The target is an OB domain-containing protein from Actinomyces.

Target sequence: MPVLSVRLKRLVQSLRTSREHLEAEDEERSASRRGTDPIGALASRQRARVSGVLQAVTYRSSQDKPILVGQLYDGTGSIDLVWWGRRRIAGIKPGIHLLAEGRVADGTHRLQIHNPAYQLLGPGQ

Starting minibinder: QEFSFTEQMFFLADFFAKRLENREVFEEGLKALRRLAEERGDEATYEDARDFLEDAFEDWLRRQQ

Folding the sequences together gives this model.
């Protein structure tokens, strides 16, 4: 079984369970949105739950140590999602919708979340 | 291209986070982060990476219950 953090598994399960309820109610969709933090209001050294559109994906490698970086935009700002040890991740490409969670850190150009828990939010999302 | 100091710190923190099996590994991770930070003097980056590893250890402890 692939090793996933307990938080990622809980996030995925929660979203899948919520599908059964989303059919009937805009309330479930509103509650899900209320559970995310605006990127423009974040500060380093806090945990955050963010969602938005992945605007760019950059791969870097130094001394055979890969880094995959995704720039996530939510209408209020951008944050870098940084995955260590990954050259690519299935479904991670510009234009997709993504939910991510983790501790916010300072970065050179913008705030970053390292090895975030994440969930792909499906087509067009 | 070479890793920046921030990237080196988080690579190291991630290395230990993925190998947590007891408090000793966690404490060795903290020492390794501090040693790397002393070479560069960037306290803010160290604090961010330390917080990342501390969060990973707290999550690991919860899974032991």
């Amino acid at each position: 079984m692939p090793v996933l953090s307990v938080r990622l598994k809980r996030l995925v399960q929660s979203l899948r369970t919520s599908r059964e309820h989303l059919e009937a109610e805009d309330e479930e969709r509103s509650a899900s949105r209320r559970g995310t933090d605006p990127i423009g209001a974040l500060a380093s050294r806090q945990r955050a739950r963010v969602s938005g559109v992945l605007q760019a994906v950059t791969y870097r490698s130094s001394q055979d140590k890969p880094i995959l970086v995704g720039q996530l935009y939510d209408g209020t700002g951008s944050i870098d999602l940084v995955w260590w040890g990954r050259r690519r991740i299935a479904g991670i490409k510009p234009g997709i919708h993504l939910l991510a969670e983790g501790r916010v850190a300072d970065g050179t150009h913008r705030l970053q979340i390292h090895n975030p828990a994440y969930q792909l939010l499906g087509p067009g999302q | 291209q070479e890793f920046s100091f921030t990237e080196q710190m988080f690579f190291l923190a991630d290395f230990f986070a993925k190998r947590l099996e007891n408090r000793e590994v966690f404490e060795e991770g903290l020492k390794a982060l501090r040693r790397l930070a002393e070479e560069r003097g960037d306290e803010a980056t160290y604090e961010d990476a330390r917080d990342f590893l501390e969060d990973a250890f707290e999550d690991w402890l919860r899974r032991q219950q």

Every structure here is predicted, and every binding outcome is inferred from those structures rather than measured.

## Round 1: K18Y

K18Y replaces a lysine in the binder's first helix that hydrogen-bonds to the backbone of target W84. The predicted effect is negative, and the starting sequence remains the working design. The variant cannot be placed reliably on the target, so its contacts are unknown. A rigid tyrosine may be unable to reach the backbone as the flexible lysine does.

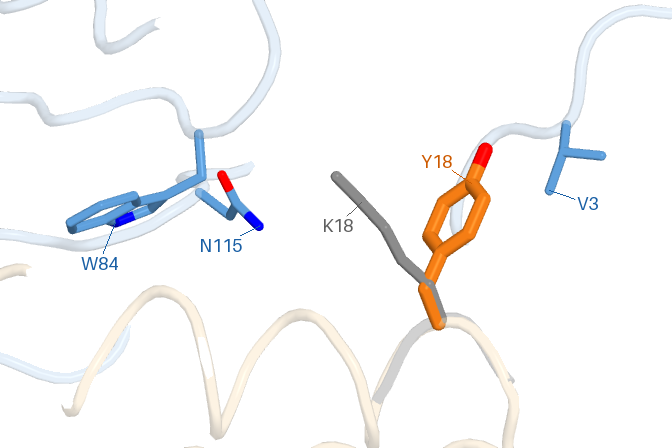
K18Y is overlaid on the earlier pose near target W84 and N115, with the old side chain gray, the new one orange and target residues blue. Dashes in these pictures mark polar contacts in a single prediction; the text goes by what most predictions agree on, which may be fewer bonds.

## Round 2: D48S/R63A

D48S/R63A alters the binder's third helix. D48 rests against target A105 and hydrogen-bonds to the backbone of target D106, despite their shared negative charge, while binder R63 has no lasting contact. The calculation disfavors the pair and yields no dependable pose. Serine may be too short to keep the hydrogen bond, though neither substitution is tested alone.

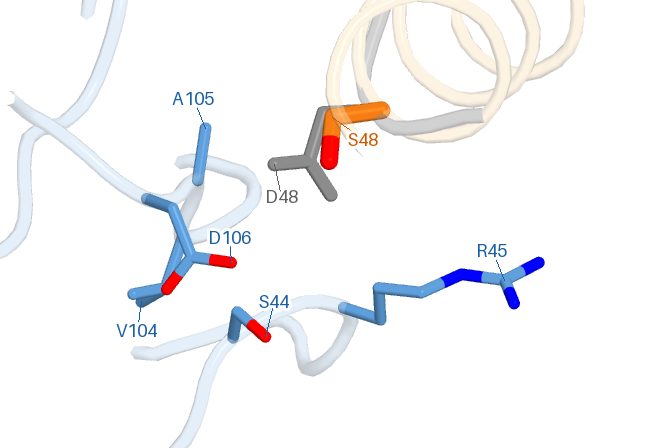
D48S is superimposed on the earlier pose beside target R45, A105 and D106.

## Round 3: Q1E

Q1E puts an acid at the binder's N-terminus, where glutamine makes a backbone hydrogen bond to target S62. Predicted binding is essentially unchanged, and the working design keeps Q1. Glutamate makes the same bond, as one might expect of a contact that uses the main chain.

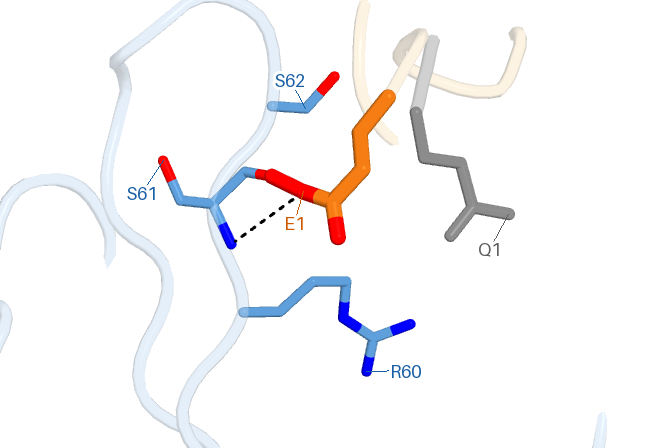
Q1E appears near target R60, S61 and S62, with the old binder laid onto the new pose.

## Round 4: R63V

R63V exchanges a binder arginine that has no consistent target partner for a small, branched residue. The score rates the two designs about equally, so R63 stays. Valine also makes no regular contact. This tolerance suggests, without proving, that D48S was the costlier substitution in round 2.

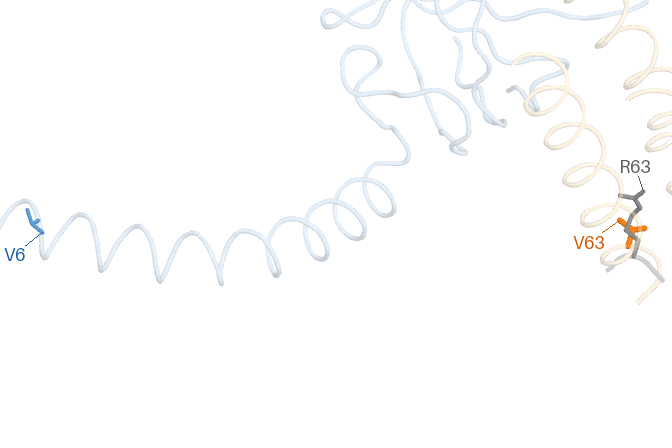
Binder R63V is shown with target V6.

## Round 5: K18L/D55Q

K18L/D55Q removes two binder charges: the lysine bonded to the backbone of target W84, and an aspartate that forms salt bridges with target R47 and R103. Predicted binding is weaker, and the pair is dropped. No trustworthy placement emerges. Leucine's side chain cannot donate a hydrogen bond and glutamine cannot form a salt bridge, so either loss could be responsible.

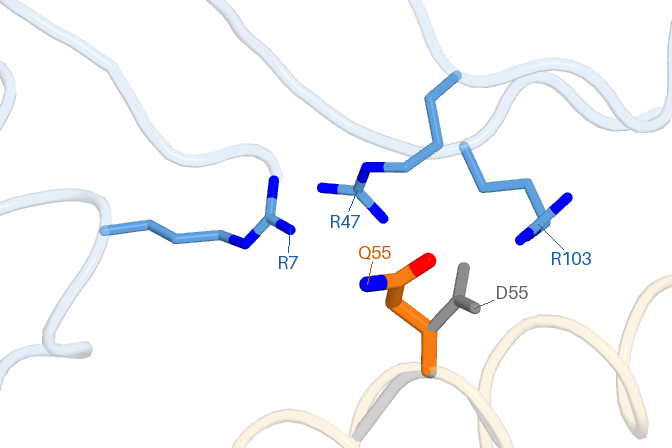
D55Q is laid onto the earlier pose near target R47 and R103.

## Round 6: F11Y

F11Y adds a hydroxyl to a ring in the binder's first helix that lies against target K65 and W84. The variant is superior by the score and becomes the working design. Y11 touches the same residues, so the contacts do not explain the gain. A more polar ring tip may simply suit the neighborhood of a charged lysine.

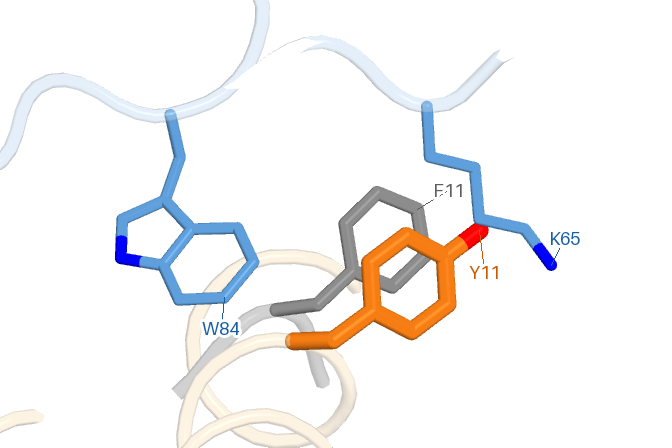
F11Y is shown beside target K65 and W84.

## Round 7: Q1F

Q1F places an aromatic ring at the binder's first position, whose backbone bonds to target S62. This substitution is disfavored by the calculation and discarded. The backbone bond survives, leaving the cause unclear. Since glutamate was tolerated, the position may prefer a polar side chain to a greasy one that finds nothing to pack against.

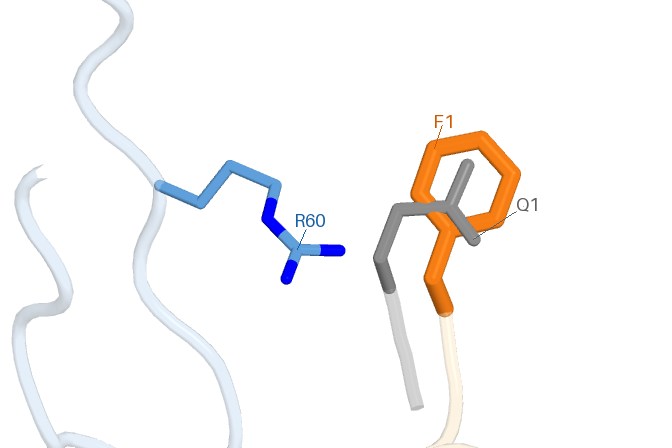
Q1F is drawn with target R60.

## Round 8: F3Y

In the binder's N-terminal loop, F3Y extends a ring nestled among target S62, K65, I67 and W84. The predicted effect is strongly negative, so F3 is retained. The variant has no well-defined pose. The site plausibly lacks room or a polar partner for the hydroxyl, even though the same chemical change helped at binder position 11.

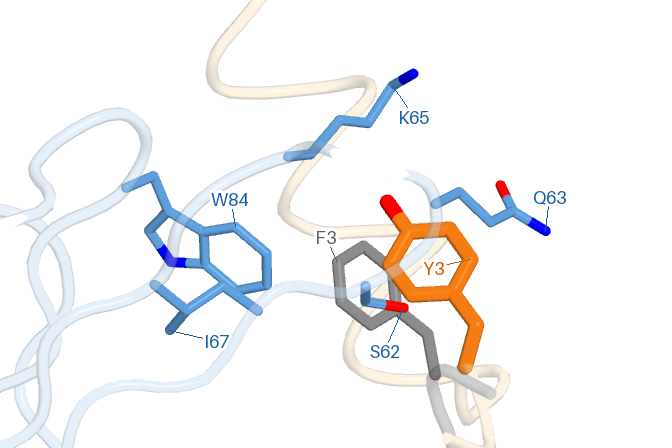
F3Y appears among target S62, K65, I67 and W84.

## Round 9: E2D/D14S

E2D/D14S shortens two binder side chains. E2 only grazes target R60 and S62, whereas D14 leans on target W84 and hydrogen-bonds to target N115. By the score, the pair is inferior to the working design. D2 brushes target S62 and Q63, and S14 keeps the aspartate's interactions. The contacts offer no clear explanation, although the charge lost at position 14 could matter.

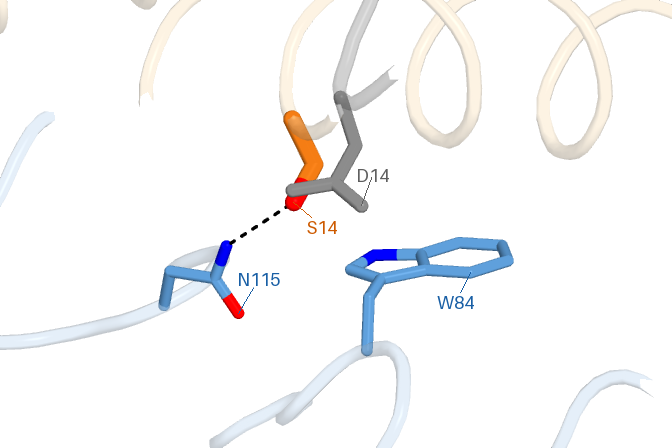
D14S is shown next to target W84 and N115.

## Round 10: F10V

F10V shrinks a residue in the binder's first helix that spans target W84, A105 and H114. Predicted binding is much weaker, and the substitution is rejected. The complex no longer settles into a reliable arrangement. Valine is probably too small to cover this patch, and its branching near the backbone also suits a helix poorly.

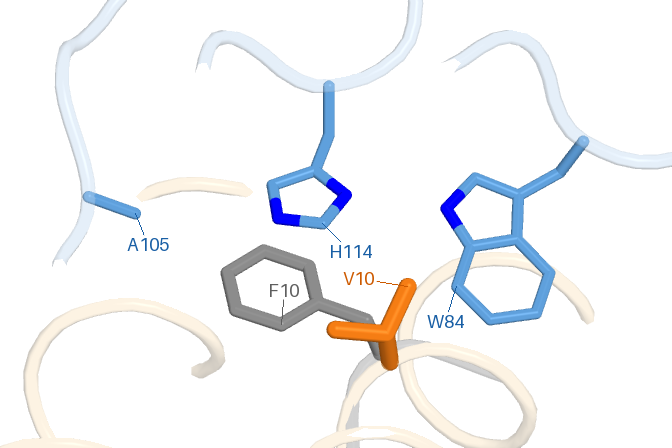
F10V is overlaid on the earlier pose with target W84, A105 and H114.

## Round 11: D14M

D14M puts methionine in place of the binder aspartate that contacts target W84 and bonds to target N115. The calculation strongly disfavors it, and D14 stays. With no credible pose to inspect, a reasonable inference is that this position needs a short polar group, which a long, nonpolar side chain cannot supply.

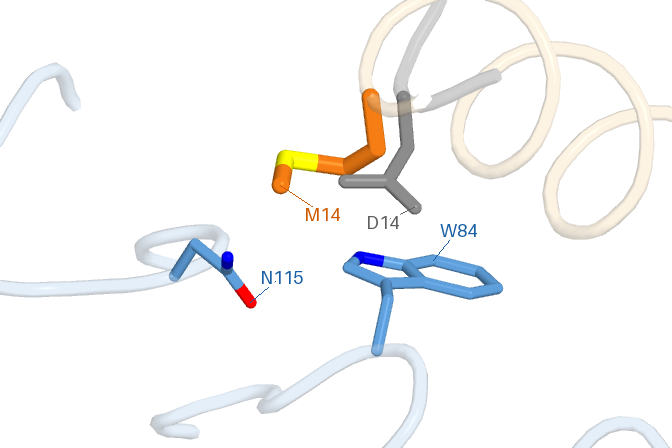
D14M is drawn alongside target W84 and N115.

## Round 12: E47L

In the binder's third helix, E47L replaces a glutamate that lies along target R45 and forms a salt bridge with it. The predicted effect is large and positive, and L47 joins Y11 in the working design. Leucine gives up the salt bridge but still rests against R45. Arginine has a hydrocarbon stem, and covering it may be worth more than an exposed ion pair that competes with water. Leucine also favors helix formation.

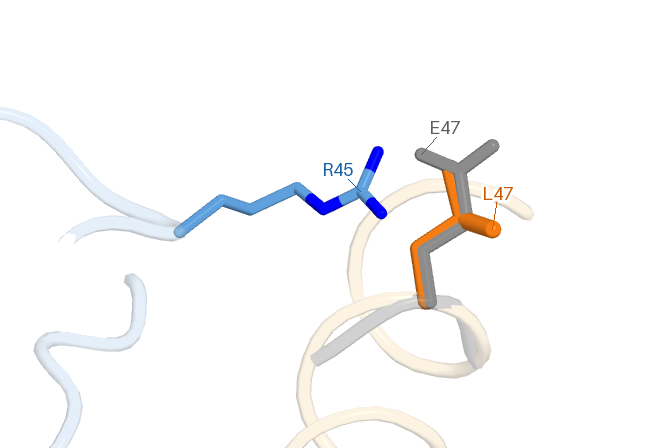
E47L is shown against target R45.

## Round 13: F3W/E7Q

F3W/E7Q enlarges the binder ring seated among target S62, K65, I67 and W84, and neutralizes a glutamate that pairs with target R60 and touches W84. The variant is far inferior by the score and is set aside. W3 loses contact with K65, while Q7 loses the salt bridge and only skims W84. The backbone bond from binder Q1 to target S62 disappears too. The bulkier ring may displace the loop, but that effect cannot be separated from the lost charge.

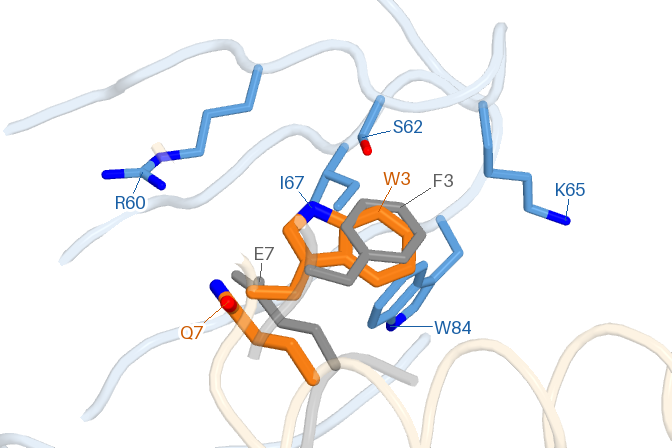
F3W/E7Q appears with target R60, S62, K65, I67 and W84.

## Round 14: E2P/A44K

E2P/A44K changes two peripheral binder residues: E2 makes glancing contact with target R60 and S62, and A44 has no regular partner. Predicted binding is stronger, so both substitutions enter the working design. P2 remains marginal, but binder K44 hydrogen-bonds to target S44 and lies against target D106, forming a salt bridge. These new contacts make lysine the likelier contributor, although proline could help by stiffening the loop, and neither is tested separately.

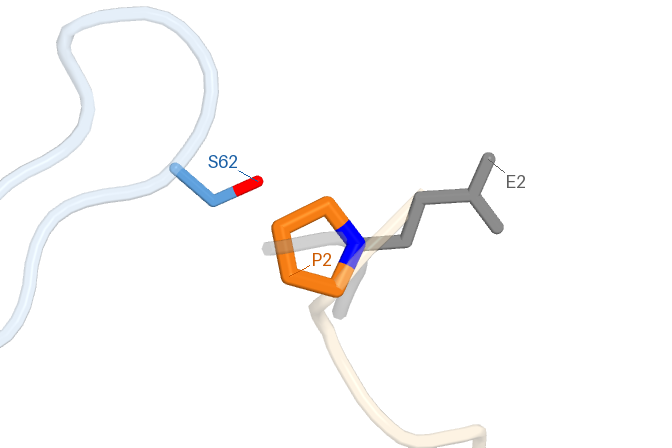
E2P is shown near target S62.

## Round 15: D14Y

D14Y brings an aromatic ring to the binder position that touches target W84 and hydrogen-bonds to target N115. The calculation favors the working design over this variant. Y14 still meets W84, but the N115 bond is gone, as is the bond from binder K18 to the W84 backbone. Taken with the serine and methionine variants, this suggests that aspartate's compact shape and charge suit the site.

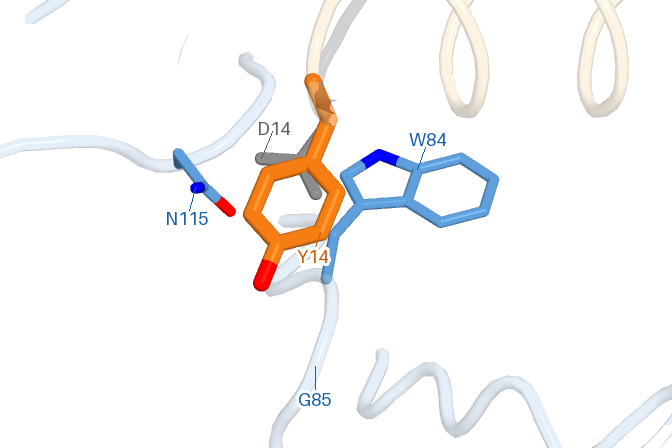
D14Y is drawn with target W84, G85 and N115.

## Round 16: L47I/D55L

L47I/D55L reshapes the binder leucine resting on target R45 and replaces the aspartate paired with target R47 and R103. Predicted binding is far weaker, and neither substitution is kept. Binder I47 maintains contact with R45, but L55 hardly reaches the aspartate's former partners, and binder R62 now sits near the like-charged target R47. Leaving those arginines without this acid probably accounts for much of the loss, though isoleucine may contribute.

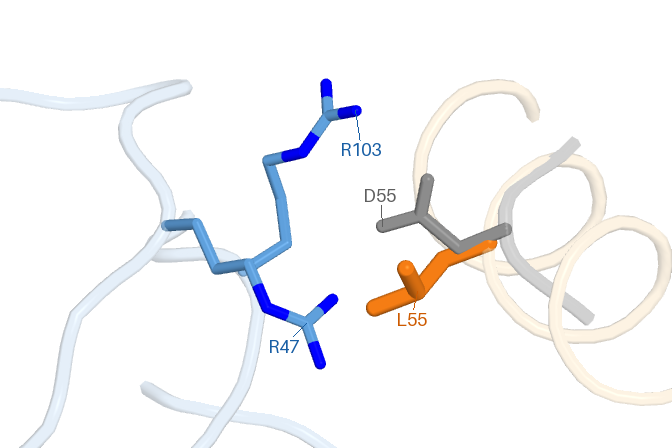
D55L appears beside target R47 and R103.

## Round 17: M9V/F10M

M9V/F10M alters neighbors in the binder's first helix. M9 makes no sustained contact, while F10 covers target W84, A105 and H114. The pair is heavily disfavored by the calculation, leaving the working design unchanged. V9 stays off the interface, and M10 reaches W84 and H114 but misses A105. As with F10V, losing the broad, flat ring is a likely cause, although V9 might also destabilize the helix.

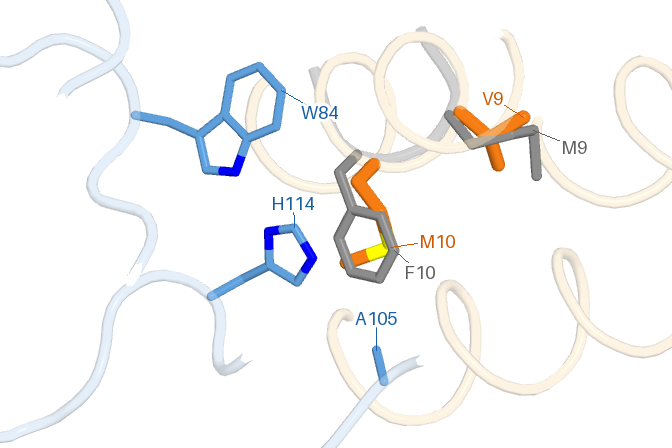
M9V/F10M is shown with target W84, A105 and H114.

## Round 18: F3L/D48Q

F3L/D48Q replaces the binder ring that now touches target S62, K65 and W84, along with the aspartate that meets target A105 and the D106 backbone. The predicted effect is roughly neutral, so the working design stands. L3 loses W84 but keeps its other partners and adds a backbone hydrogen bond to S62. Q48 retains the aspartate's contacts without its charge repulsion, presses against target R45 and D106, and bonds further to D106, while binder K44 no longer packs there. Gains and losses may cancel, or both substitutions may be harmless.

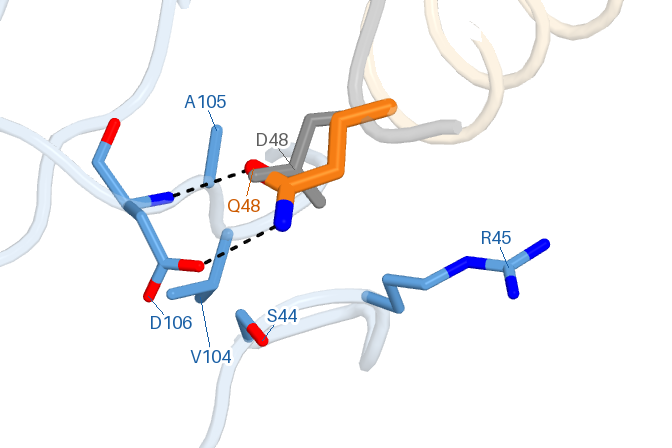
D48Q is drawn among target S44, R45, A105 and D106.

## The final design

The best design carries E2P/F11Y/A44K/E47L. It is far superior to the start by the score, and its interface is predicted with confidence.

Final sequence: QPFSFTEQMFYLADFFAKRLENREVFEEGLKALRRLAEERGDEKTYLDARDFLEDAFEDWLRRQQ

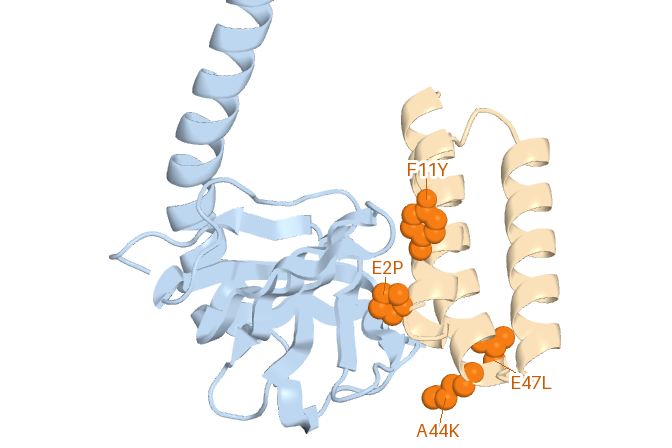
The whole final complex shows the target in pale blue and the binder in pale orange, with side chains that differ from the start as orange spheres.

The predictions favor a binder that surrounds target W84 with aromatic side chains: phenylalanine at binder positions 3 and 10, and tyrosine at 11. Position 10 appears to need its full ring. Position 3 accepts leucine, at least alongside D48Q, but variants with larger rings there fare poorly. Polar binder residues frame this cluster, with E7 pairing with target R60, D14 bonding to target N115, and K18 reaching the W84 backbone.

Along the binder's third helix, the predictions favor keeping an acid at 55 opposite target R47 and R103, and a side chain at 48 that can bond to the backbone of target D106. Leucine is preferred to glutamate at binder position 47, against target R45, and lysine at 44, introduced together with P2, extends the interface to target S44 and D106. Binder D51 pairs with target R45 and binder F52 lies against target H114 and N115, though neither is varied. The calculations argue against enlarging binder position 3, shrinking 10, putting bulky or nonpolar residues at 14 or 18 and, on the evidence of paired substitutions, removing the acids at 7 and 55.